# Design review: a nanobody against a Chitinophaga DUF7878 domain-containing protein

The surface that the nanobody covered on this Chitinophaga DUF7878 domain-containing protein comprised two helical stretches and adjoining loops, where leucines and alanines lay among charged side chains. All structures and outcomes here were computed rather than measured, and real binding may differ.

Target sequence: MVKITFQITDTPTADTGLDALAYMEGDMQIHLHNTLFVSLPRTLLLDFAGFAQRWLDNHETSPSAYLPMNQEEAVLSIEKAGAGHYRITAANAEKGDFPPVKEEHVAEAFAKFLDELEKELRK

Starting nanobody (VHH) sequence: QVQLVESGGGLVQPGRSLRLSCAASGYTGSILYMAWYRQAPGKQRELVASIITGGRTNYADSVKGRFTISRDNGKNTVYLQMNSLKPEDTAVYYCNVYGDHYWGQGTQVTVSS

The two are predicted to dock like this:
């Protein structure tokens, strides 16, 4: 099972030379098998939305790594680990055993994240 | 499967207008972030305008008051209305979805006397 939760925390001002809308931040948590796997504070939520959409579009290519557009290193990787299963890794993951997850559970979690973010943006 | 197709570029005289369109297909659900970027020869790609779900927009200072970003209700199509065009607006204009993730092939805009 995969569950992604988030809380919107900050939107930079629109008067910077950067696209303030693309730099909307939130704190994000990923649970695997009902256990907290990683907390990703100050995540660019729309940037992660693009990663999630790309995975939904073509997750057969492996490995898949989320490299935030404001960072130089990937914070999350999703690698194929057998038929229909993926191993999720992160540099700051909680200690413990996190066995591979089903493809369907990753897809469901990403689709739900996108739906919930849309609801938040329409408020 | 996701595709971005830009249209509406061309050659125009200074002070004239153009309207760019970008149709996005192959998406599940609504696209939450859409943007226009441009790149002139020898320069880095730069933001022109962006729009998110809910209607909030952002513009580069160089185009504020002249360009307007908008999107269709119920469709994943984004537009850029470009008024009072100047020679410095000459560039290839790219449709973008979700920052670094999805880019169109670009449409040329040339503003010349």
């Amino acid at each position: 099972m995969v569950k992604i939760t988030f809380q919107i925390t900050d939107t930079p001002t629109a008067d910077t030379g950067l696209d303030a809308l693309a730099y909307m931040e939130g704190d994000m948590q990923i649970h695997l098998h009902n256990t907290l796997f990683v907390s990703l504070p100050r995540t660019l939520l729309l940037d992660f939305a693009g990663f999630a959409q790309r995975w939904l579009d073509n997750h057969e290519t492996s490995p898949s790594a989320y490299l935030p557009m404001n960072q130089e290193e990937a914070v999350l990787s999703i690698e194929k680990a057998g038929a229909g299963h993926y191993r999720i890794t992160a540099a700051n993951a909680e200690k413990g055993d996190f066995p591979p997850v089903k493809e369907e559970h990753v897809a469901e979690a990403f689709a739900k994240f996108l739906d919930e973010l849309e609801k938040e943006l329409r408020k | 499967q996701v595709q971005l197709v830009e249209s509406g570029g061309g050659l125009v005289q200074p002070g004239r207008s153009l309207r760019l369109s970008c149709a996005a297909s192959g998406y599940t659900g609504s696209i939450l972030y859409m943007a226009w970027y441009r790149q002139a020869p020898g320069k880095q790609r730069e933001l022109v305008a962006s729009i998110i779900t809910g209607g909030r927009t952002n513009y580069a200072d160089s185009v504020k008051g002249r360009f307007t970003i908008s999107r269709d209700n119920g469709k994943n199509t984004v537009y850029l209305q470009m008024n009072s065009l100047k020679p410095e607006d000459t560039a290839v204009y790219y449709c973008n979805v979700y920052g670094d993730h999805y880019w169109g092939q670009g449409t040329q805009v040339t503003v010349s006397s």

Residues were numbered sequentially along each chain, without an antibody numbering scheme. Initially, binder Y33, S50 and N58 hydrogen-bonded to D19 in a target loop. Binder Y98, H101 and Y102 lay along the target's helical stretch from L46 to D57, while binder S30, L32 and T53 met the C-terminal helix around target E118 and L121. Each mutant was compared with the parent sequence, meaning the best design up to that point.

## T53V/N58F

Against the parent sequence, T53V/N58F was predicted to give a better binder. In CDR2, V53 kept threonine's contacts with target L121 and R122 and added E118. Binder F58 gave up the hydrogen bond to target D19 but lay against A14, L18, D19 and L21. More nonpolar surface plausibly suited these leucine-bearing patches, though neither change was tested alone. Both were carried forward.

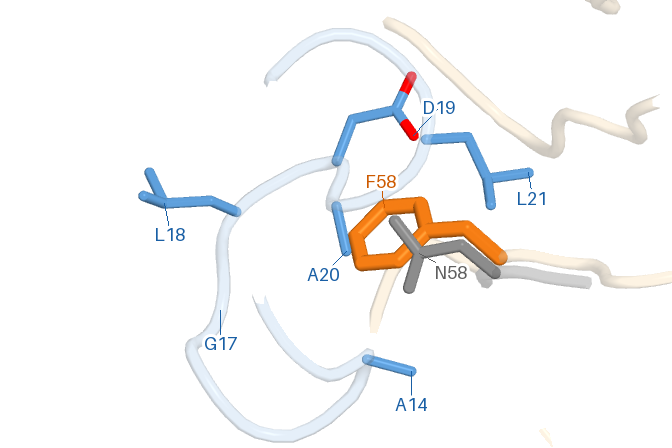
N58F beside target A14, L18, D19 and L21, with the old side chain gray, the new one orange and target residues blue. Here and below, any dashes link polar atoms that lie close in one sampled model; the text counts only contacts that most of the models share.

## D100Q

The predicted affinity of D100Q was an improvement over the parent sequence. In CDR3, D100 had formed a salt bridge with target R54. Glutamine instead hydrogen-bonded to target D47 and the L67 backbone and rested against M69. Its longer, neutral side chain could donate hydrogen bonds, which probably suited the acidic D47 better. The change was kept.

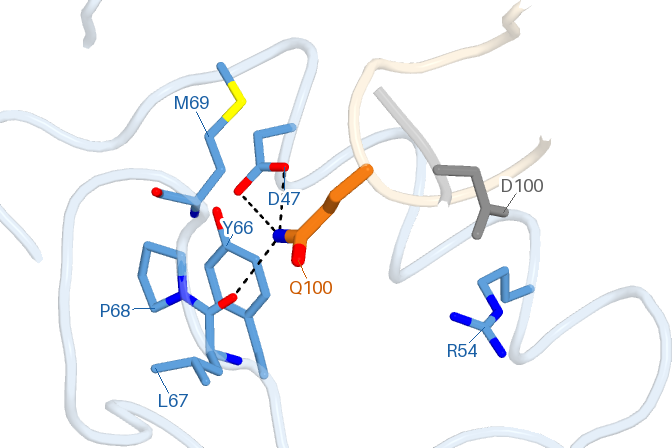
D100Q with target D47, R54, L67 and M69.

## Y27W/L32F

Y27W/L32F was a large loss for predicted binding. In CDR1, W27 made fuller contact with target Q53, while binder Y102 lost its contact there. Binder F32 kept target L117 and E118 but exchanged L121 for L114. Either larger side chain may have fitted poorly, and their effects could not be separated.

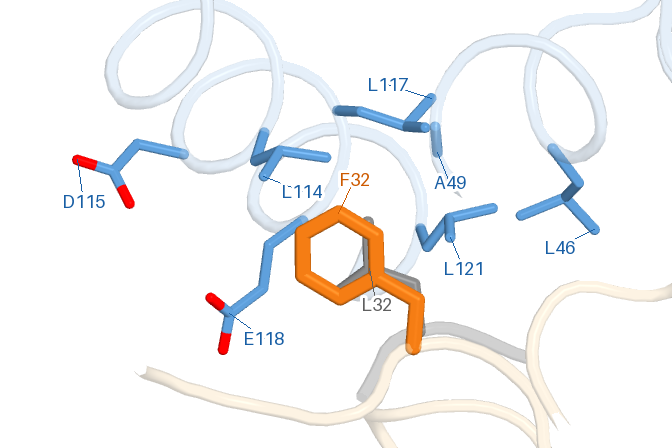
L32F among target L114, L117, E118 and L121.

## Y102R

Relative to the parent sequence, Y102R made the nanobody a poorer binder in the prediction. The CDR3 tyrosine had lain against target Q53 and R54, hydrogen-bonding to D57 and the R54 backbone. Arginine found no lasting partner, perhaps because target R54 repelled it. A new bond from binder Q100 to R54 apparently did not compensate.

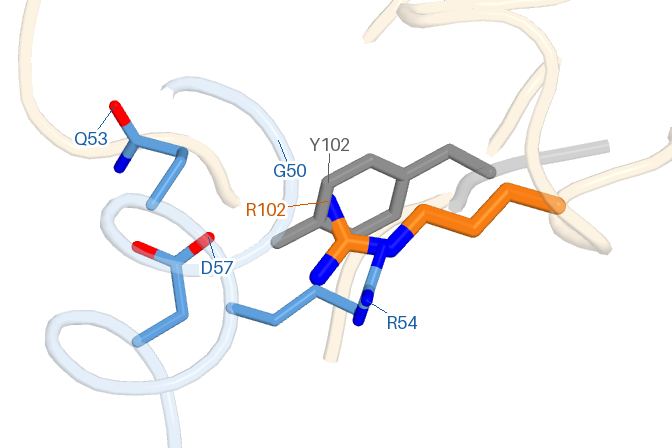
Y102R near target Q53, R54 and D57.

## Y102V

For modelled binding, Y102V was strongly detrimental. Valine held none of the tyrosine's contacts, and binder Q100 lost its bonds to target D47 and L67. With no charge introduced, the likely problem was a side chain too short to replace the ring.

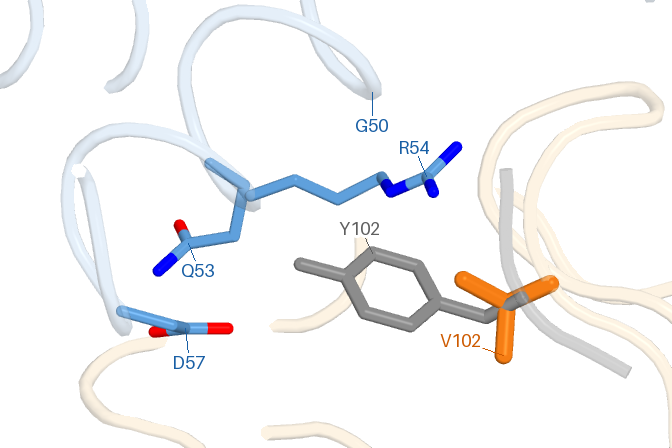
Y102V near target Q53, R54 and D57.

## F58A/Y102F

For this binder, F58A/Y102F was predicted to be roughly binding-neutral, and it was not adopted. Binder A58 retained only target L21. Binder F102 lost the tyrosine's hydrogen bonds but stayed against target Q53 and R54. This suggested that the ring at 102 mattered more than its hydroxyl, although the paired changes could have offset each other.

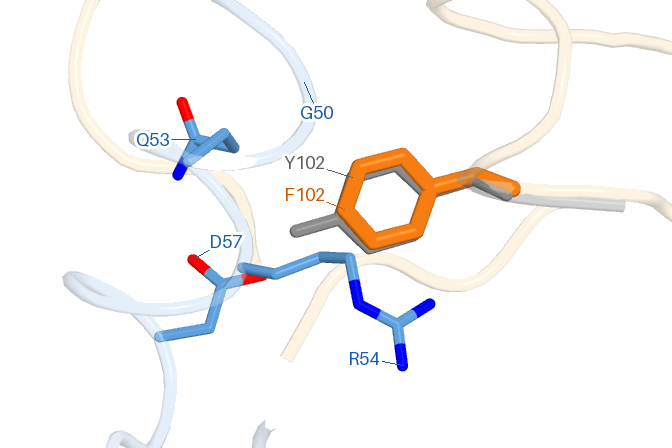
Y102F with target Q53, R54 and D57.

## S50R

Against the parent sequence, S50R was expected to leave a much poorer binder. The small CDR2 serine had hydrogen-bonded to target D19. Arginine formed a salt bridge there and touched L21, but the nanobody shifted, separating binder S30, Y33 and F58 from target E118, L21 and L18, respectively. Accommodating its bulk probably cost more than the charge pairing returned.

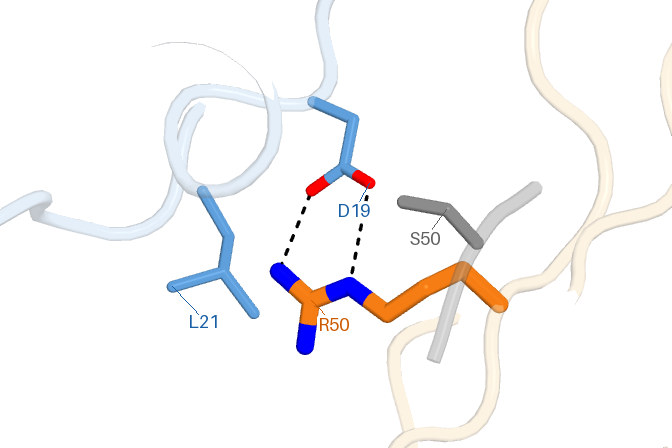
S50R beside target D19 and L21.

## T57Q/F58Y

The computed affinity of T57Q/F58Y showed no clear departure from the parent sequence, which was retained. Binder position 57 only grazed target L21 with either side chain. Binder Y58 kept the phenylalanine's loop contacts, adding target A14 and a hydrogen bond to the L18 backbone. The contacts did not explain why these additions brought no benefit.

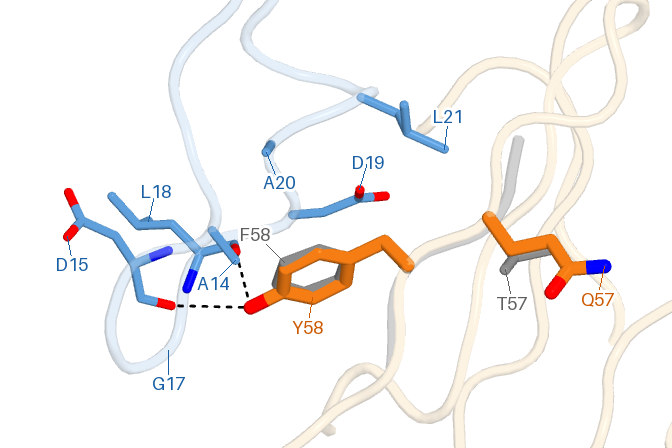
T57Q/F58Y with target A14, L18, D19 and L21.

## L32V

L32V was a large loss for predicted binding. Binder L32 had nestled against target L117, E118 and L121, whereas the mutant could not be placed reliably on the target. This isolated change suggested that leucine's reach and shape mattered, beyond its hydrophobicity.

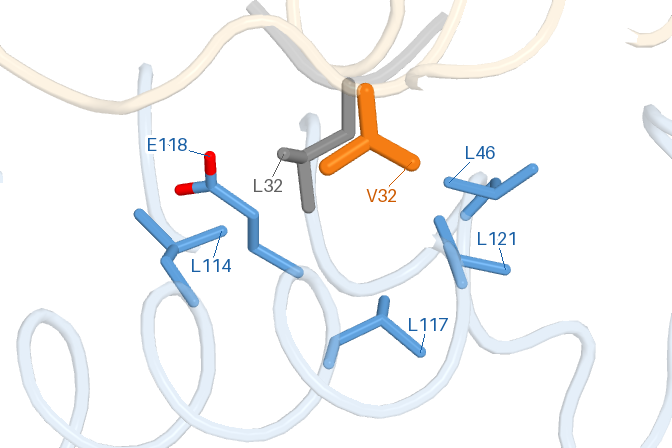
L32V, laid onto the parent's pose, near target L117, E118 and L121.

## L32V/Q100V

Relative to the parent sequence, L32V/Q100V made a far poorer binder in the model. Binder V32 touched target L46 and E118 but missed L117 and L121. Binder V100, lacking an amide, lost the bonds to target D47 and L67, along with the M69 contact. Since L32V had already fared badly alone, the cost of Q100V remained uncertain.

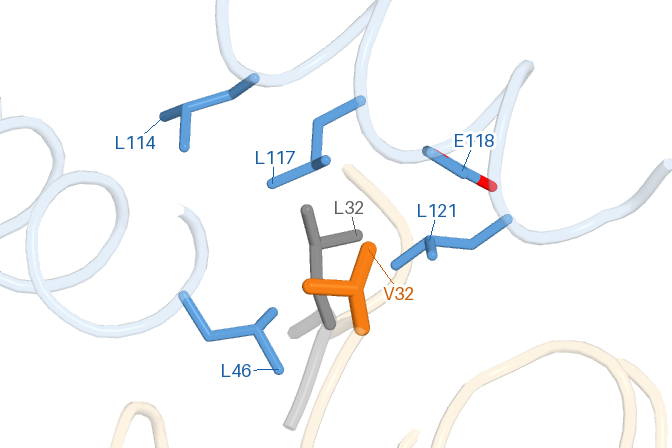
L32V among target L46, L117, E118 and L121.

## F58N/H101D

For predicted binding, F58N/H101D was detrimental. Restoring binder N58 recovered its bond to target D19 but reduced loop coverage. In CDR3, H101 had hydrogen-bonded to target D47 and the F51 backbone while lying against G50, F51 and R54; aspartate merely brushed R54. Repulsion from D47 was plausible, though the reversion may also have contributed.

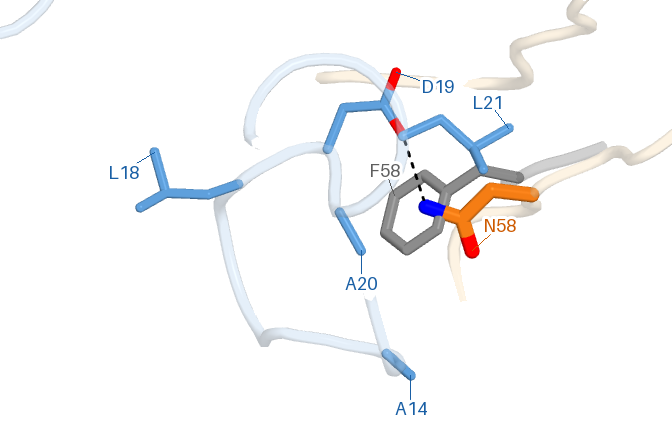
F58N beside target L18, D19, A20 and L21.

## Y98R/Y102F

For this binder, Y98R/Y102F was predicted to hinder binding severely. In CDR3, Y98 had covered target L46, A49, G50 and Q53, but arginine only skimmed G50, and binder F102 scarcely reached target R54. The earlier tolerance of F102 in another pairing pointed toward Y98R, a flexible charge replacing a flat ring over small helix residues.

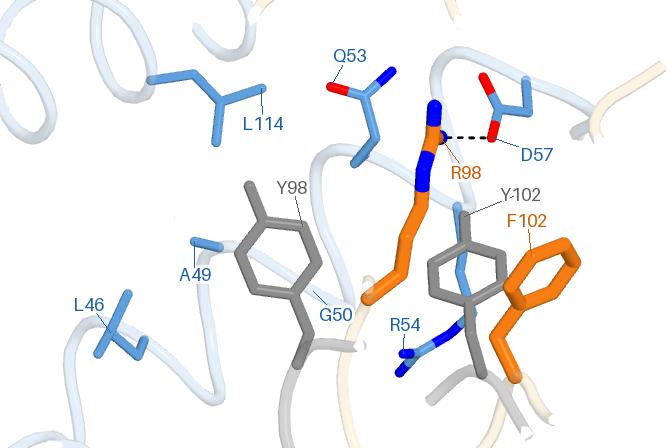
Y98R/Y102F with target L46, A49, G50, Q53 and R54.

## Y102Q

Against the parent sequence, Y102Q was predicted to leave a poorer binder. Glutamine made no persistent target contact, and binder S30 and Q100 lost their respective bonds to target E118 and D47. Hydrogen-bonding capacity apparently could not substitute for the ring.

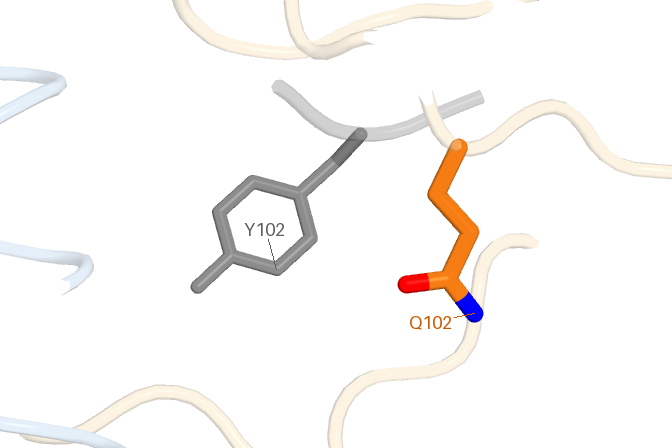
Y102Q, with the parent laid onto the new pose and no target residue close enough to draw.

## G29R/I52D

The predicted affinity of G29R/I52D improved on the parent sequence. In CDR1, G29 had made no stable contact, whereas arginine lay against target A111 and L114 and formed a salt bridge with D115. Neighboring binder S30 gained a bond to target R122. In CDR2, D52 touched target L21 as isoleucine had. The arginine's reach offered the likelier explanation, but no mutant isolated it. Both changes were carried forward.

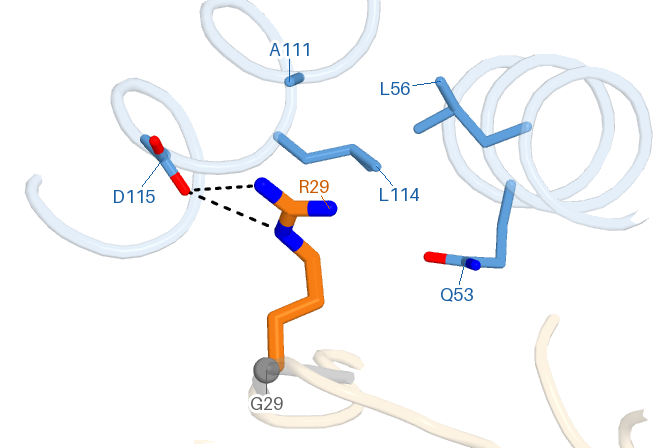
G29R with target A111, L114 and D115.

## V53A/Y98G

V53A/Y98G was a large loss for computed binding. Binder A53 barely reached target L121, where valine had engaged L121 and R122. Binder G98 left only glancing contacts in place of the ring's coverage of target A49, G50 and Q53. Stripping packing from both helices probably explained the decline.

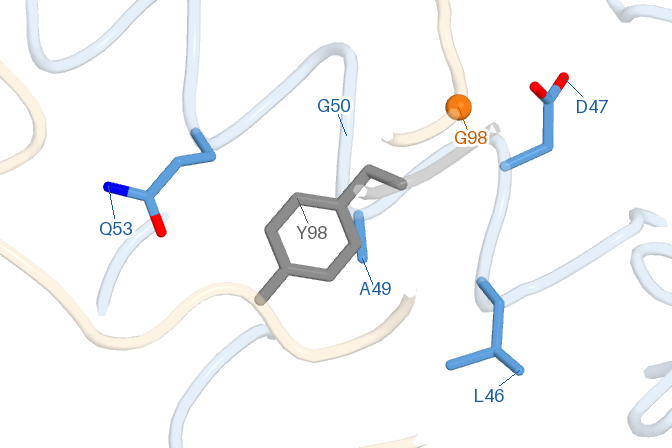
Y98G near target A49, G50 and Q53.

## S50T/F58L

Relative to the parent sequence, S50T/F58L made a poorer predicted binder. Binder T50 touched target A20 instead of bonding to D19, and binder L58 met target A14 instead of L18 and D19. Binder Y33 also lost its D19 bond, suggesting that these modest changes together disrupted the network around that aspartate.

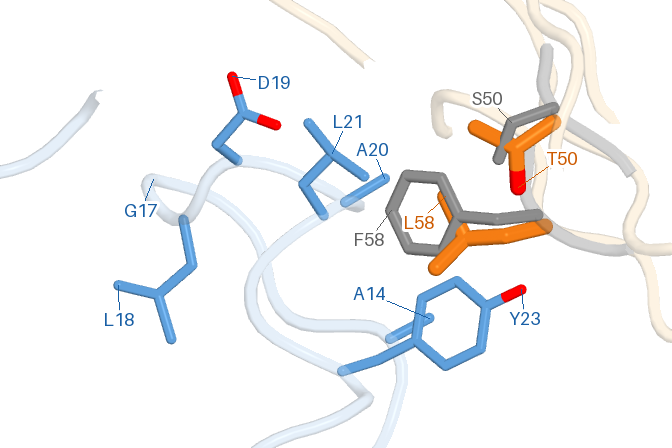
S50T/F58L with target A14, L18, D19 and A20.

## L32S/F58W

For modelled binding, L32S/F58W was strongly detrimental. Binder W58 preserved contact with target L18 and D19 and added a bond to the L18 backbone. The small, polar binder S32, however, lost target L117 and only grazed L46, E118 and L121. Given the L32V result, losing leucine was the more probable cause.

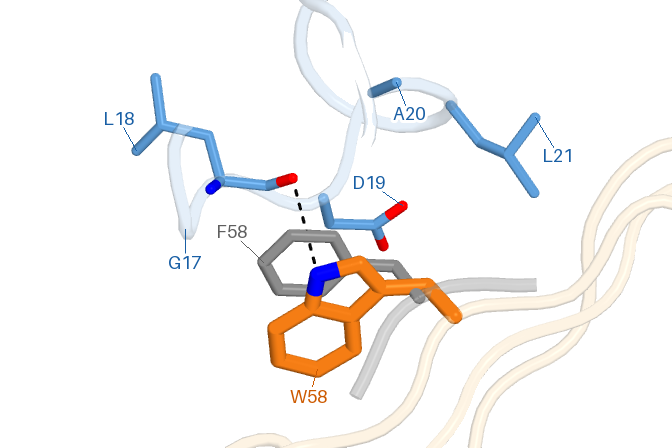
F58W beside target L18, D19 and L21.

## D52S/Y98Q

For this binder, D52S/Y98Q was expected to hinder binding greatly. Binder S52 still touched target L21, but binder Q98 met target L46 in place of A49, G50 and Q53. Binder S30 and R56 also lost their bonds to the target's C-terminal helix. Removal of the ring again seemed the likelier cause, though it was not isolated.

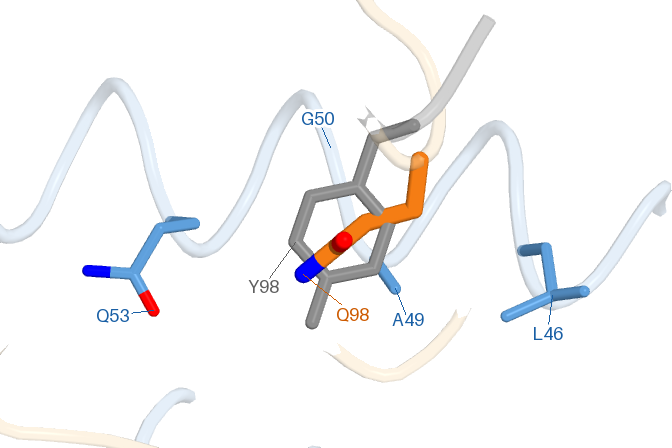
Y98Q with target L46, A49, G50 and Q53.

## L32D/Y33V

Against the parent sequence, L32D/Y33V was predicted to leave a far poorer binder. No dependable pose emerged, so only the old contacts offered clues. Aspartate would have brought a charge beside target L117, L121 and the acidic E118. Valine could not reproduce binder Y33's bond to target D19 and probably could not span L21, A22 and L46.

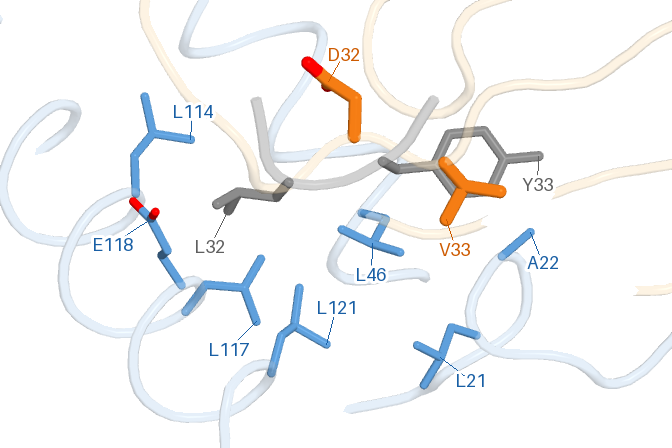
L32D/Y33V with target L21, A22, L46, L117, E118 and L121.

## The resulting design: G29R/I52D/T53V/N58F/D100Q

The best design overall combined T53V/N58F, D100Q and G29R/I52D. It was predicted to bind far better than the starting nanobody, with a confidently modelled interface.

Final sequence: QVQLVESGGGLVQPGRSLRLSCAASGYTRSILYMAWYRQAPGKQRELVASIDVGGRTFYADSVKGRFTISRDNGKNTVYLQMNSLKPEDTAVYYCNVYGQHYWGQGTQVTVSS

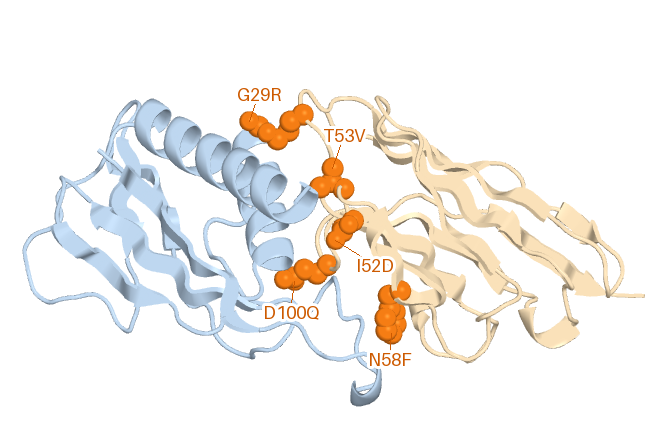
The final complex, with the target pale blue, the binder pale orange and the side chains of G29R/I52D/T53V/N58F/D100Q as orange spheres.

## What the predictions favored on this target

At the target's C-terminal helix, the predictions favored leucine at binder position 32, against target L117, E118 and L121. Every mutant with a shorter, aromatic or polar replacement fared much worse. Around it, the best design used binder V53 for nonpolar contact, S30 for hydrogen bonds and R29 to reach target D115.

Along the other helical stretch, they favored aromatic rings at binder positions 98 and 102, with the evidence for 98 coming only from paired changes. Between them, binder Q100 and H101 supplied hydrogen bonds to target D47; designs with aspartate at either position did less well.

At the target loop, they favored a small S50 and Y33 on the binder, both bonded to target D19. Binder position 58 appeared more permissive, with phenylalanine retained and tyrosine or alanine tolerated in pairs. Overall, the predictions argued against crowding binder position 50, replacing L32, or trading the rings at 98 and 102 for small or flexible side chains.